Mutations in a nanobody directed at a DUF6922 domain-containing protein

A tryptophan, set beside a tyrosine in a helix, marks the site examined here on a DUF6922 domain-containing protein from Candidatus Shapirobacteria. Nothing below is measured: all structures and effects on binding are predicted.

Target: MGLPKFFQSCFPSYDLTRLNIKKDKNLIVTQILNFGTEKEIEWLGKNYSQEEIEEVVRFPISGMWMKSVLLYWLNIFGIKISQNNLGKAIINLNSI

Starting nanobody (VHH): EVQLVESGGGLVQAGGSLRLSCVASGIISSSRAMAWYRQPPGNERDWVATILSTLKFYADSVKGRFTVSRDNAKNTLYLQMNSLEPEDTATYYCWDNETQIWGQGTLVTVSS

Predicted complex (target, then binder):
Amino acid sequence: MGLPKFFQSCFPSYDLTRLNIKKDKNLIVTQILNFGTEKEIEWLGKNYSQEEIEEVVRFPISGMWMKSVLLYWLNIFGIKISQNNLGKAIINLNSI
Amino acid sequence: EVQLVESGGGLVQAGGSLRLSCVASGIISSSRAMAWYRQPPGNERDWVATILSTLKFYADSVKGRFTVSRDNAKNTLYLQMNSLEPEDTATYYCWDNETQIWGQGTLVTVSS
């Protein structure tokens, strides 16, 4: 099952037809939480439980997170991660 | 200037219900998330519920009893609290993620 076409802006370097809701959960949740519009966030809630979203925040994909977004969700779910792991998760906008 | 004003707190018997309101005054930029927190007497402020667009998240201690909702036309966040317990006694605060602003709080006291 692929993602609806309106998600393309959340996944600018991805082929939406190759994303799988179950296999690619970590990527899909990460991208929608960071870049999603209201419609994409609504879709997220219909397709994943709070526990599934919580898990993605607990084990954040390296280099994929806006700092303010990740810190917010870590605080909301009461999850503590090391400063090193936090730093690894954050998008570095100055990278070439 | 943006302000958040909570209301609806009061004294209620265990098993009872209350609905809290949080009215935003002034201009609010598009907010993706608003939340309720509570601070029990002598304790730290604890997260209760968050609404993000239509997504609703709850702390385990309130799941099934509390419902967060929002009326965007009225700039109002709600917390419907059912089956109240003495442990729910706290000052309840509204919070807006985009502006990082807190309300002044509204006291809820649940008696046995």
């Amino acid at each position: 099952m692929g993602l609806p076409k309106f998600f393309q802006s959340c996944f600018p370097s991805y082929d939406l037809t190759r994303l799988n809701i179950k296999k690619d959960k970590n990527l899909i949740v990460t991208q929608i939480l960071n870049f999603g519009t209201e419609k994409e966030i609504e879709w997220l809630g219909k397709n994943y439980s709070q526990e599934e979203i919580e898990e993605v925040v607990r084990f954040p994909i390296s280099g994929m997170w806006m700092k303010s977004v990740l810190l917010y969700w870590l605080n909301i779910f009461g999850i503590k991660i090391s400063q090193n792991n936090l730093g690894k998760a954050i998008i570095n906008l100055n990278s070439i | 200037e943006v302000q958040l004003v909570e209301s609806g707190g009061g004294l209620v018997q265990a098993g009872g219900s209350l609905r809290l309101s949080c009215v935003a005054s002034g201009i609010i930029s598009s907010s993706r998330a608003m939340a309720w927190y509570r601070q029990p007497p002598g304790n730290e402020r604890d997260w209760v519920a968050t609404i993000l667009s239509t997504l609703k998240f709850y702390a385990d201690s309130v799941k099934g009893r509390f419902t967060v909702s929002r009326d965007n036309a009225k700039n109002t966040l709600y917390l419907q609290m059912n089956s109240l317990e003495p442990e729910d006694t706290a000052t309840y605060y509204c919070w807006d993620n985009e502006t990082q602003i807190w309300g002044q709080g509204t006291l809820v006291t649940v008696s046995s």

Numbering runs sequentially along each chain, not by an antibody scheme. In the starting model, the binder's CDR2 lies against target Ile41, Trp73 and Phe77, while CDR1 and CDR3 meet target Tyr72. Mutations are made in the binder, and each variant is compared with the parent sequence, the best design up to that point.

(1) L52R/L55I is predicted to come out far behind the parent sequence. In the parent's CDR2, Leu52 rests on target Ile41 and Trp73, and Leu55 on target Ile41 and Gly45. The variant has no reliable pose. A charge on this nonpolar patch is a plausible cause, but the altered branching at position 55 may also contribute.

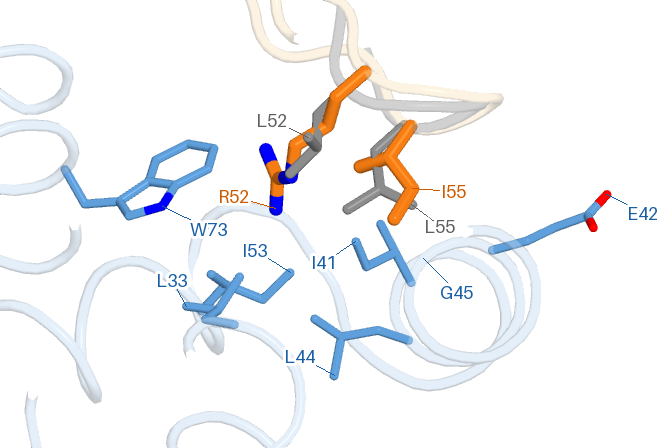
L52R/L55I laid onto the parent's pose near target Ile41, Gly45 and Trp73, with old side chains gray, new ones orange and target residues blue. These views use one predicted model apiece and draw its polar contacts as dashes; some don't hold up in repeat predictions, and the text doesn't count them.

(2) Predicted affinity after R32D is greatly reduced. Arg32 in CDR1 donates a hydrogen bond to the backbone of target Leu33, whereas the aspartate variant cannot be placed with confidence. The new negative charge may be unwelcome at a site bearing target Glu38 and Glu42.

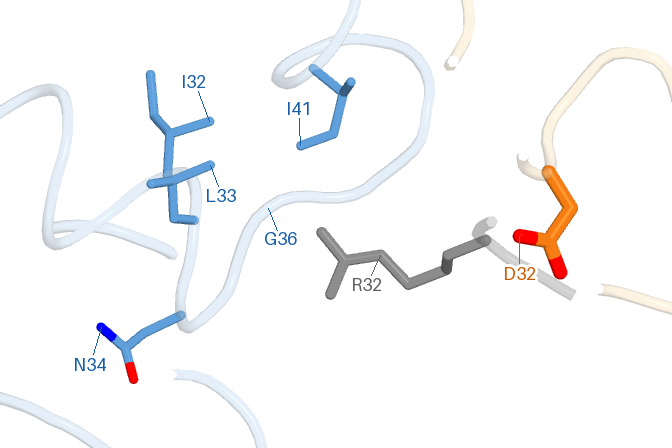
R32D with target Ile32, Leu33 and Asn34.

(3) For F57N, the modelled interface binds far worse. Phe57 in CDR2 spans target Gln50, Ile53, Trp73 and Phe77, and no dependable pose remains once it is replaced. A small polar amide probably cannot cover this broad, mostly hydrophobic surface.

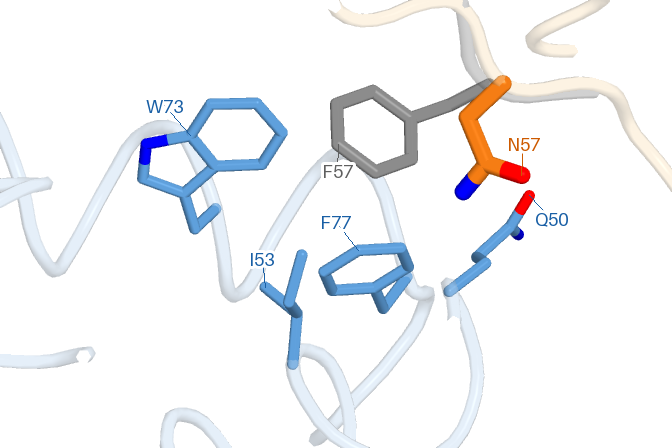
F57N laid onto the parent's pose, with target Gln50, Ile53, Trp73 and Phe77.

(4) Carrying F57Y, the binder is expected to bind better than the parent sequence. Tyr57 keeps target Gln50 and Phe77 but exchanges Ile53 and Trp73 for Ile76, and the pose shifts. Binder Thr50 gains a hydrogen bond to the target Ile76 backbone, and binder Ser53 gains one to target Glu42. Framework Trp47 moves from target Ile76 to Gly78, while binder Ala33 and Leu52 lose target Tyr72 and Ile41, respectively. The benefit may come from this reseating, and F57Y is carried forward.

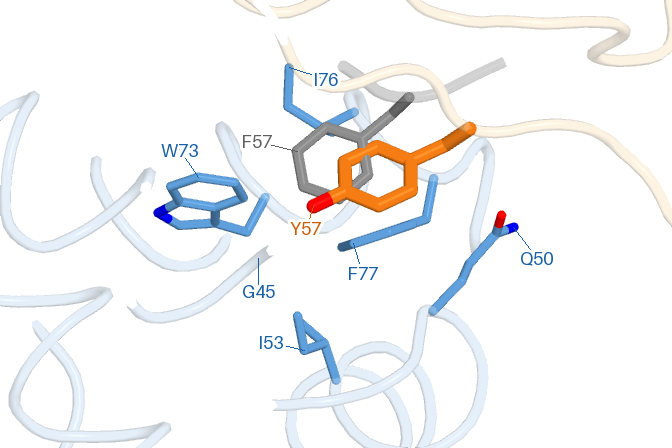
F57Y with target Gln50, Ile53, Trp73, Ile76 and Phe77.

(5) Computed affinity after T50S/L52V stands above that of the parent sequence. In CDR2, Ser50 retains the threonine's packing and backbone hydrogen bond at target Ile76, and position 52 moves from target Trp73 to Ile76. Binder Ala33 now touches target Tyr72 and Ile76, and framework Tyr37 bonds to the target Asn75 backbone. Smaller side chains may let the helix settle closer, although neither mutation can be credited alone. Both are kept.

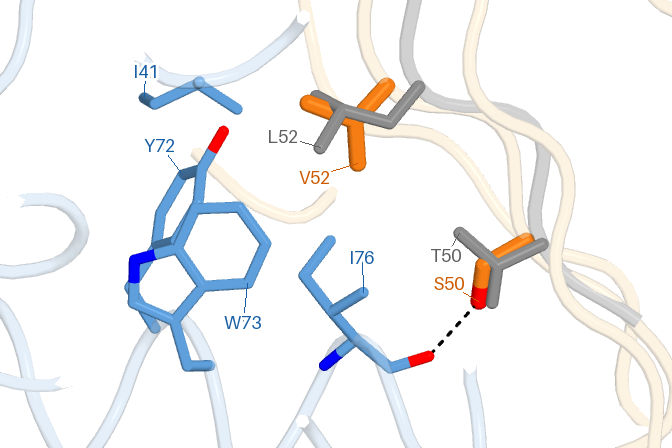
T50S/L52V with target Tyr72, Trp73 and Ile76.

(6) In silico, the affinity of S30L/A33V/S53H declines relative to the parent sequence. In CDR1, Leu30 loses the serine's marginal contact with target Glu38, while Val33 keeps the alanine's partners. In CDR2, His53 still lies against target Glu38 and Glu42 but lacks the serine's hydrogen bonds to both. Binder Asn97 also loses its bond to the target Tyr72 backbone. These losses may outweigh a new backbone bond from binder Thr54 to target Glu42.

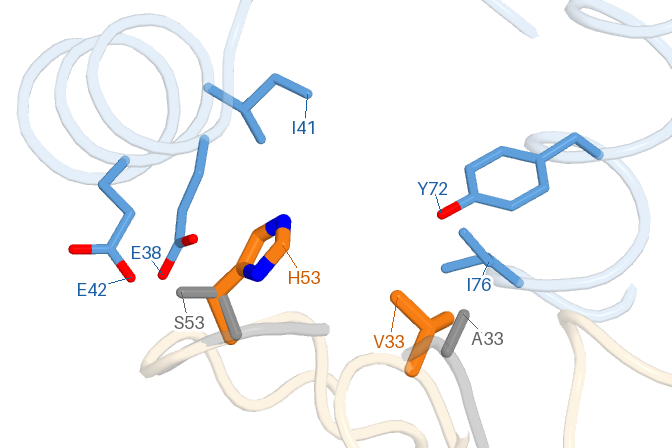
A33V and S53H with target Glu38, Glu42, Tyr72 and Ile76.

(7) V52L/Y57M is expected to fall far behind the parent sequence. Val52 contacts target Ile76, and Tyr57 covers target Gln50, Ile76 and Phe77, but the variant yields no trustworthy pose. Because leucine served at position 52 earlier, suspicion falls more on exchanging a flat ring for flexible methionine, though the pair is not separated.

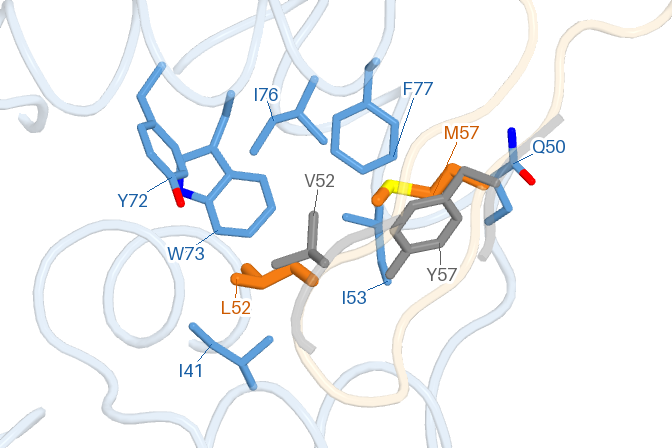
V52L/Y57M with target Gln50, Trp73, Ile76 and Phe77.

(8) Modelled affinity after V52M is sharply reduced. The methionine reaches target Tyr72 and Trp73 but gives up the valine's contact with Ile76. Hydrophobicity alone is evidently insufficient, and the long, unbranched chain may fit this space poorly.

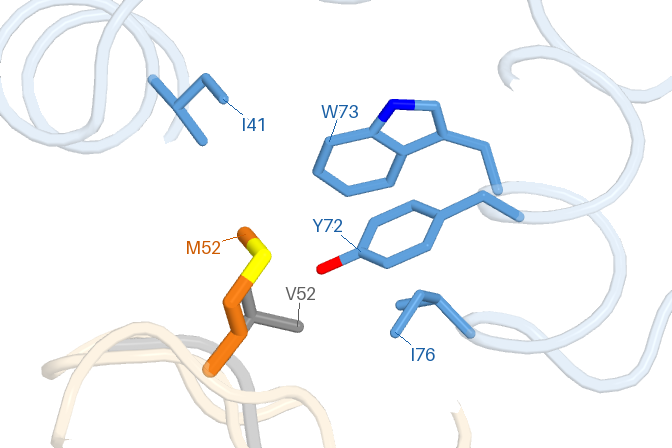
V52M with target Tyr72, Trp73 and Ile76.

(9) For S30R, the interface is predicted to bind about as well as before. Ser30 only grazes target Glu38, and the arginine finds no lasting partner, which suggests a peripheral position. Binder Tyr57 and Trp95 lose contact with target Ile76 and Asn75, respectively, at no apparent cost. The parent is retained.

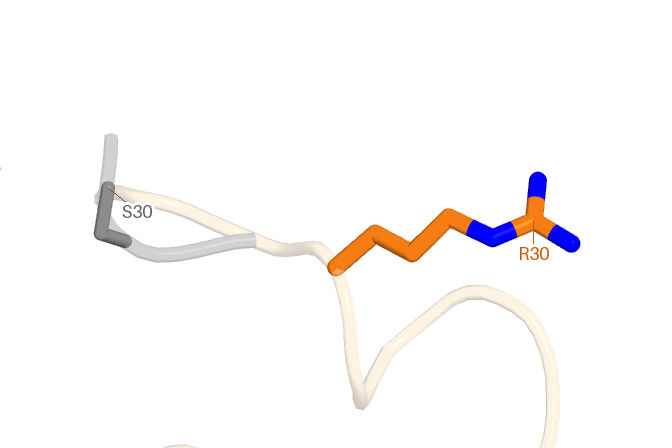
S30R with the old binder laid onto the new pose and no target residue close enough to be drawn.

(10) Carrying S50Y/S53Y/W95Y, the binder is computed to bind far worse than the parent sequence. The parent's Ser50 bonds to the target Ile76 backbone, its Ser53 bonds to target Glu38 and Glu42, and Trp95 in CDR3 leans on target Asn75. The variant finds no convincing placement. Rings in place of two closely engaged serines probably crowd the interface, but individual effects are unresolved.

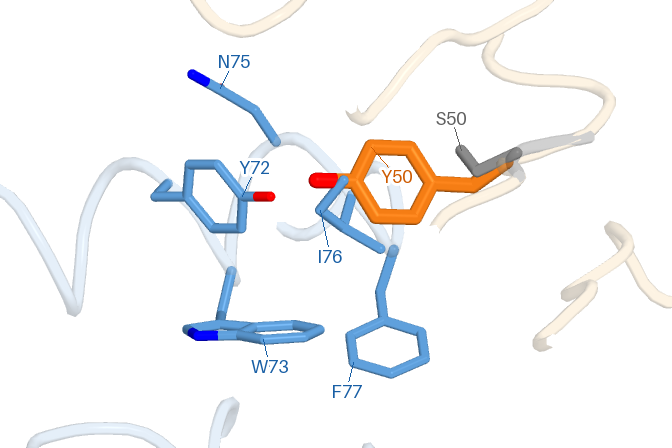
S50Y laid onto the parent's pose, with target Tyr72, Trp73, Asn75 and Ile76.

(11) Predicted affinity after R32G/S50T stands far below that of the parent sequence, and the pose is uncertain. Arg32 has no persistent target contact by this stage, and threonine earlier made the same contacts with target Ile76 as Ser50. The contacts therefore do not explain the result, though glycine might loosen CDR1.

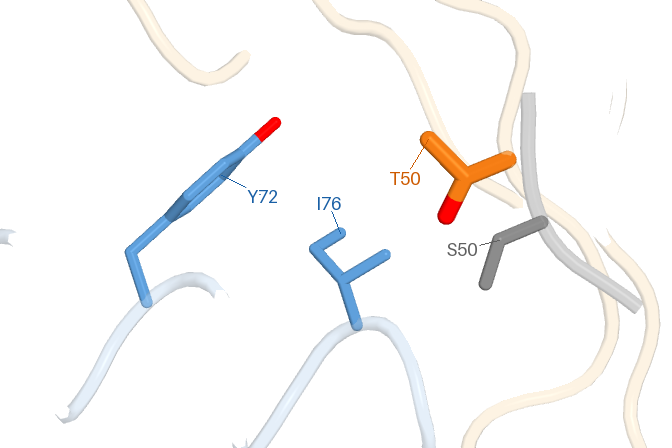
S50T with target Tyr72 and Ile76.

(12) In silico, the affinity of A33G improves over the parent sequence. The alanine's packing against target Tyr72 and Ile76 gives way to a hydrogen bond from the glycine backbone to Tyr72. Binder Ser30 now bonds to target Glu38, and Asn97 in CDR3 bonds to target Asn75 and touches Ile76. Binder Thr54, Tyr57 and Trp95 lose interactions with target Glu42, Ile76 and Asn75, respectively. Removing the methyl group probably allows the backbone a closer approach, and A33G joins the parent.

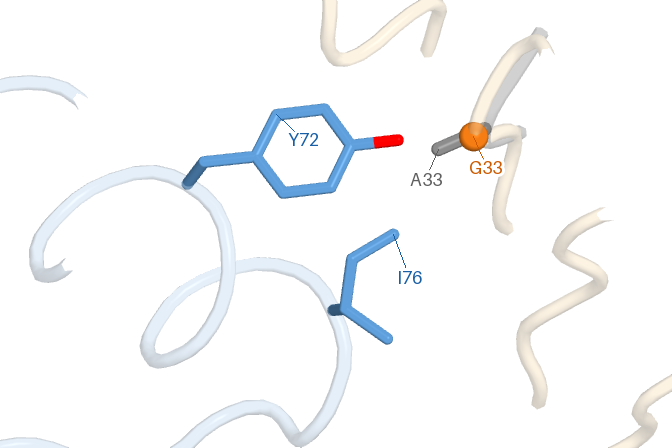
A33G with target Tyr72 and Ile76.

(13) G33R/L55W is predicted to finish far behind the parent sequence. Gly33 bonds through its backbone to target Tyr72, and Leu55 sits against target Ile41 and Gly45. With both enlarged, no credible pose emerges. Either substitution could obstruct a close approach to the helices.

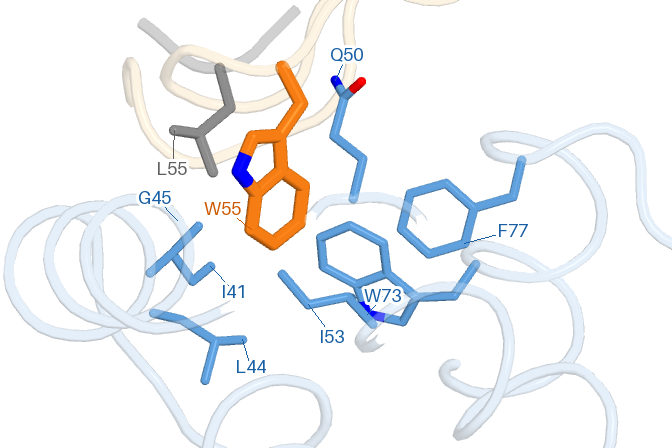
L55W with target Ile41, Leu44 and Gly45.

(14) Expected affinity after S30R/V52M is greatly reduced. Arg30 merely brushes target Glu38, to which the serine was hydrogen-bonded. Met52 keeps target Trp73 but loses the valine's contact with Ile76. The earlier single mutations point to methionine as the likelier cause.

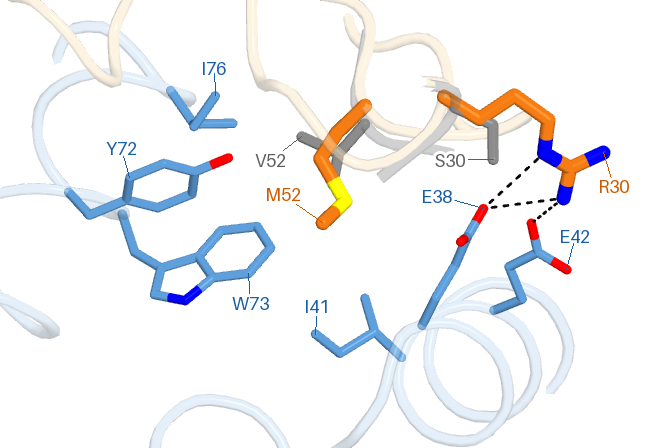
S30R/V52M with target Glu38, Trp73 and Ile76.

(15) For S30R/R32L/W95N, the modelled interface binds better. Arg30 gives up the hydrogen bond to target Glu38, but Leu32 packs against that glutamate, whereas Arg32 only skimmed target Tyr72. Asn95 replaces the tryptophan's faint contact with a hydrogen bond to target Asn75. Binder Tyr37 also gains a bond to that asparagine, binder Asn97 packs against it, and binder Thr54 regains its bond to target Glu42. Better polar pairing around target Asn75 may account for the gain, though no mutation is isolated. All three are carried forward.

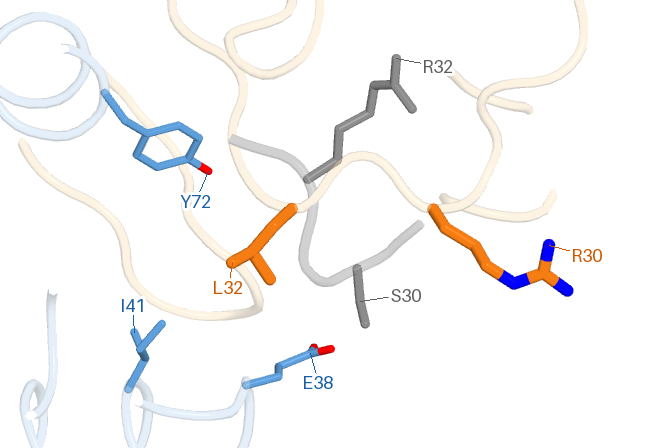
S30R and R32L with target Glu38, Ile41 and Tyr72.

(16) Carrying Y57F, the binder is predicted to bind worse than the parent sequence. The ring keeps target Gln50 and Phe77 and adds Ile76. However, binder Ser53 loses its packing against target Glu42, binder Thr54 its hydrogen bond to that residue, and binder Glu98 its bond to target Tyr72. The tyrosine hydroxyl has no identified partner, so its advantage may lie in how it seats the binder.

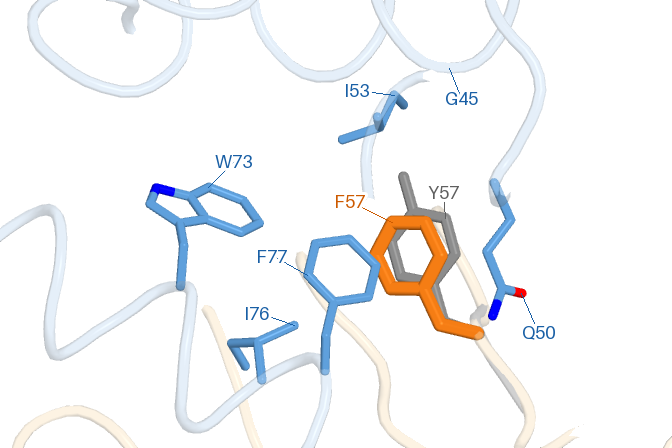
Y57F with target Gln50, Ile76 and Phe77.

(17) Computed affinity after Y57R stands far below that of the parent sequence. The tyrosine packs against target Gln50 and Phe77, whereas the arginine variant has no well-defined pose. As with asparagine and methionine, the absence of an aromatic ring is a likely reason.

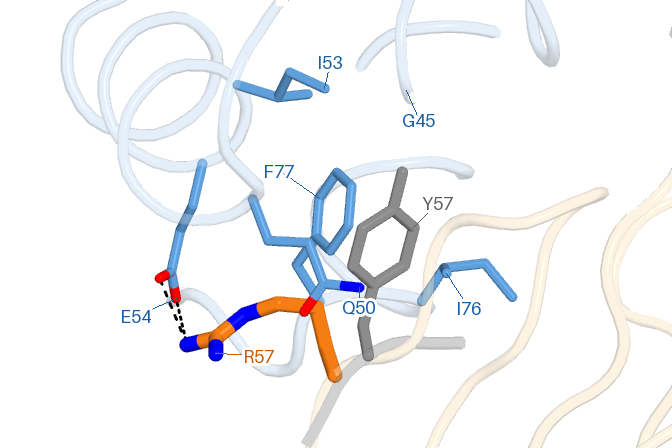
Y57R with target Gln50, Ile53, Glu54 and Phe77.

(18) In silico, the affinity of S50T/N97H declines steeply relative to the parent sequence, leaving no reliable pose. Ser50 engages target Ile76, while Asn97 bonds to target Asn75 and the Tyr72 backbone and packs against both residues and Ile76. Histidine may be unable to reproduce this network, and threonine's extra methyl may no longer fit. Either could be responsible.

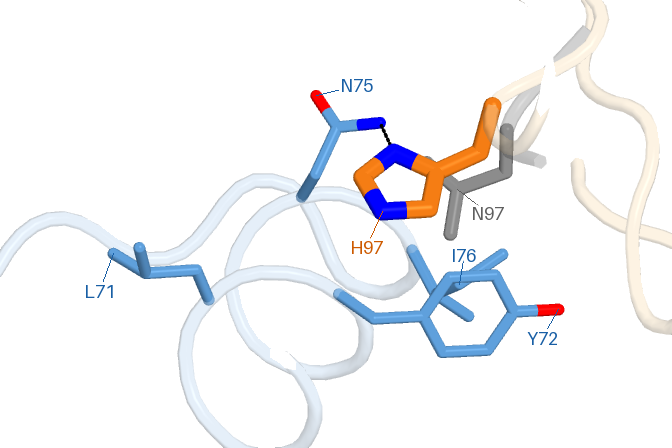
N97H with target Tyr72, Asn75 and Ile76.

The best design overall is variant 15, which carries S30R/R32L/A33G/T50S/L52V/F57Y/W95N. It has a confidently modelled interface and is predicted to bind far better than the starting nanobody.

Final sequence: EVQLVESGGGLVQAGGSLRLSCVASGIISRSLGMAWYRQPPGNERDWVASIVSTLKYYADSVKGRFTVSRDNAKNTLYLQMNSLEPEDTATYYCNDNETQIWGQGTLVTVSS

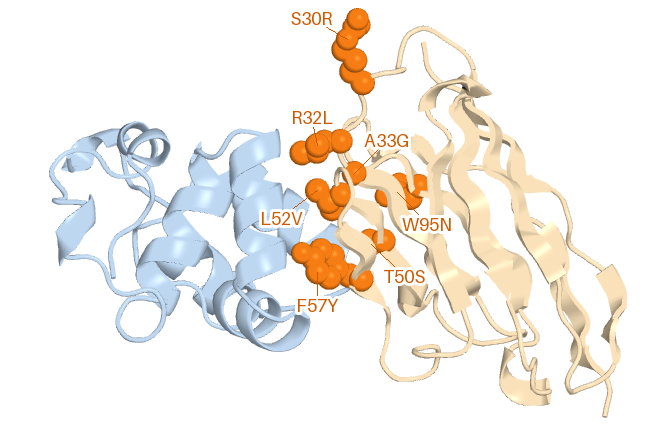
The final complex, with the target pale blue, the binder pale orange and side chains that differ from the start shown as orange spheres.

The predictions favor an aromatic ring at binder position 57, preferably tyrosine, against target Gln50 and Phe77. Along the target helix from Tyr72 to Ile76, they favor small binder residues: glycine at 33, and serine at 50 together with valine at 52. Binder Tyr37, Asn95 and Asn97 supply hydrogen bonds to target Asn75, while binder Ser53 and Thr54 supply them to the acidic patch of target Glu38 and Glu42. Binder Leu32 and Leu55 pack against that second helix, framework Trp47 covers target Ile76 to Gly78, and framework Glu44 forms a salt bridge with target Lys80. Binder position 30 appears tolerant.

The predictions disfavor nonaromatic residues at binder position 57, methionine at 52 and aspartate at 32. Larger side chains at 33, 50, 53, 55 and 97 also look risky, although that evidence comes mostly from combined mutations.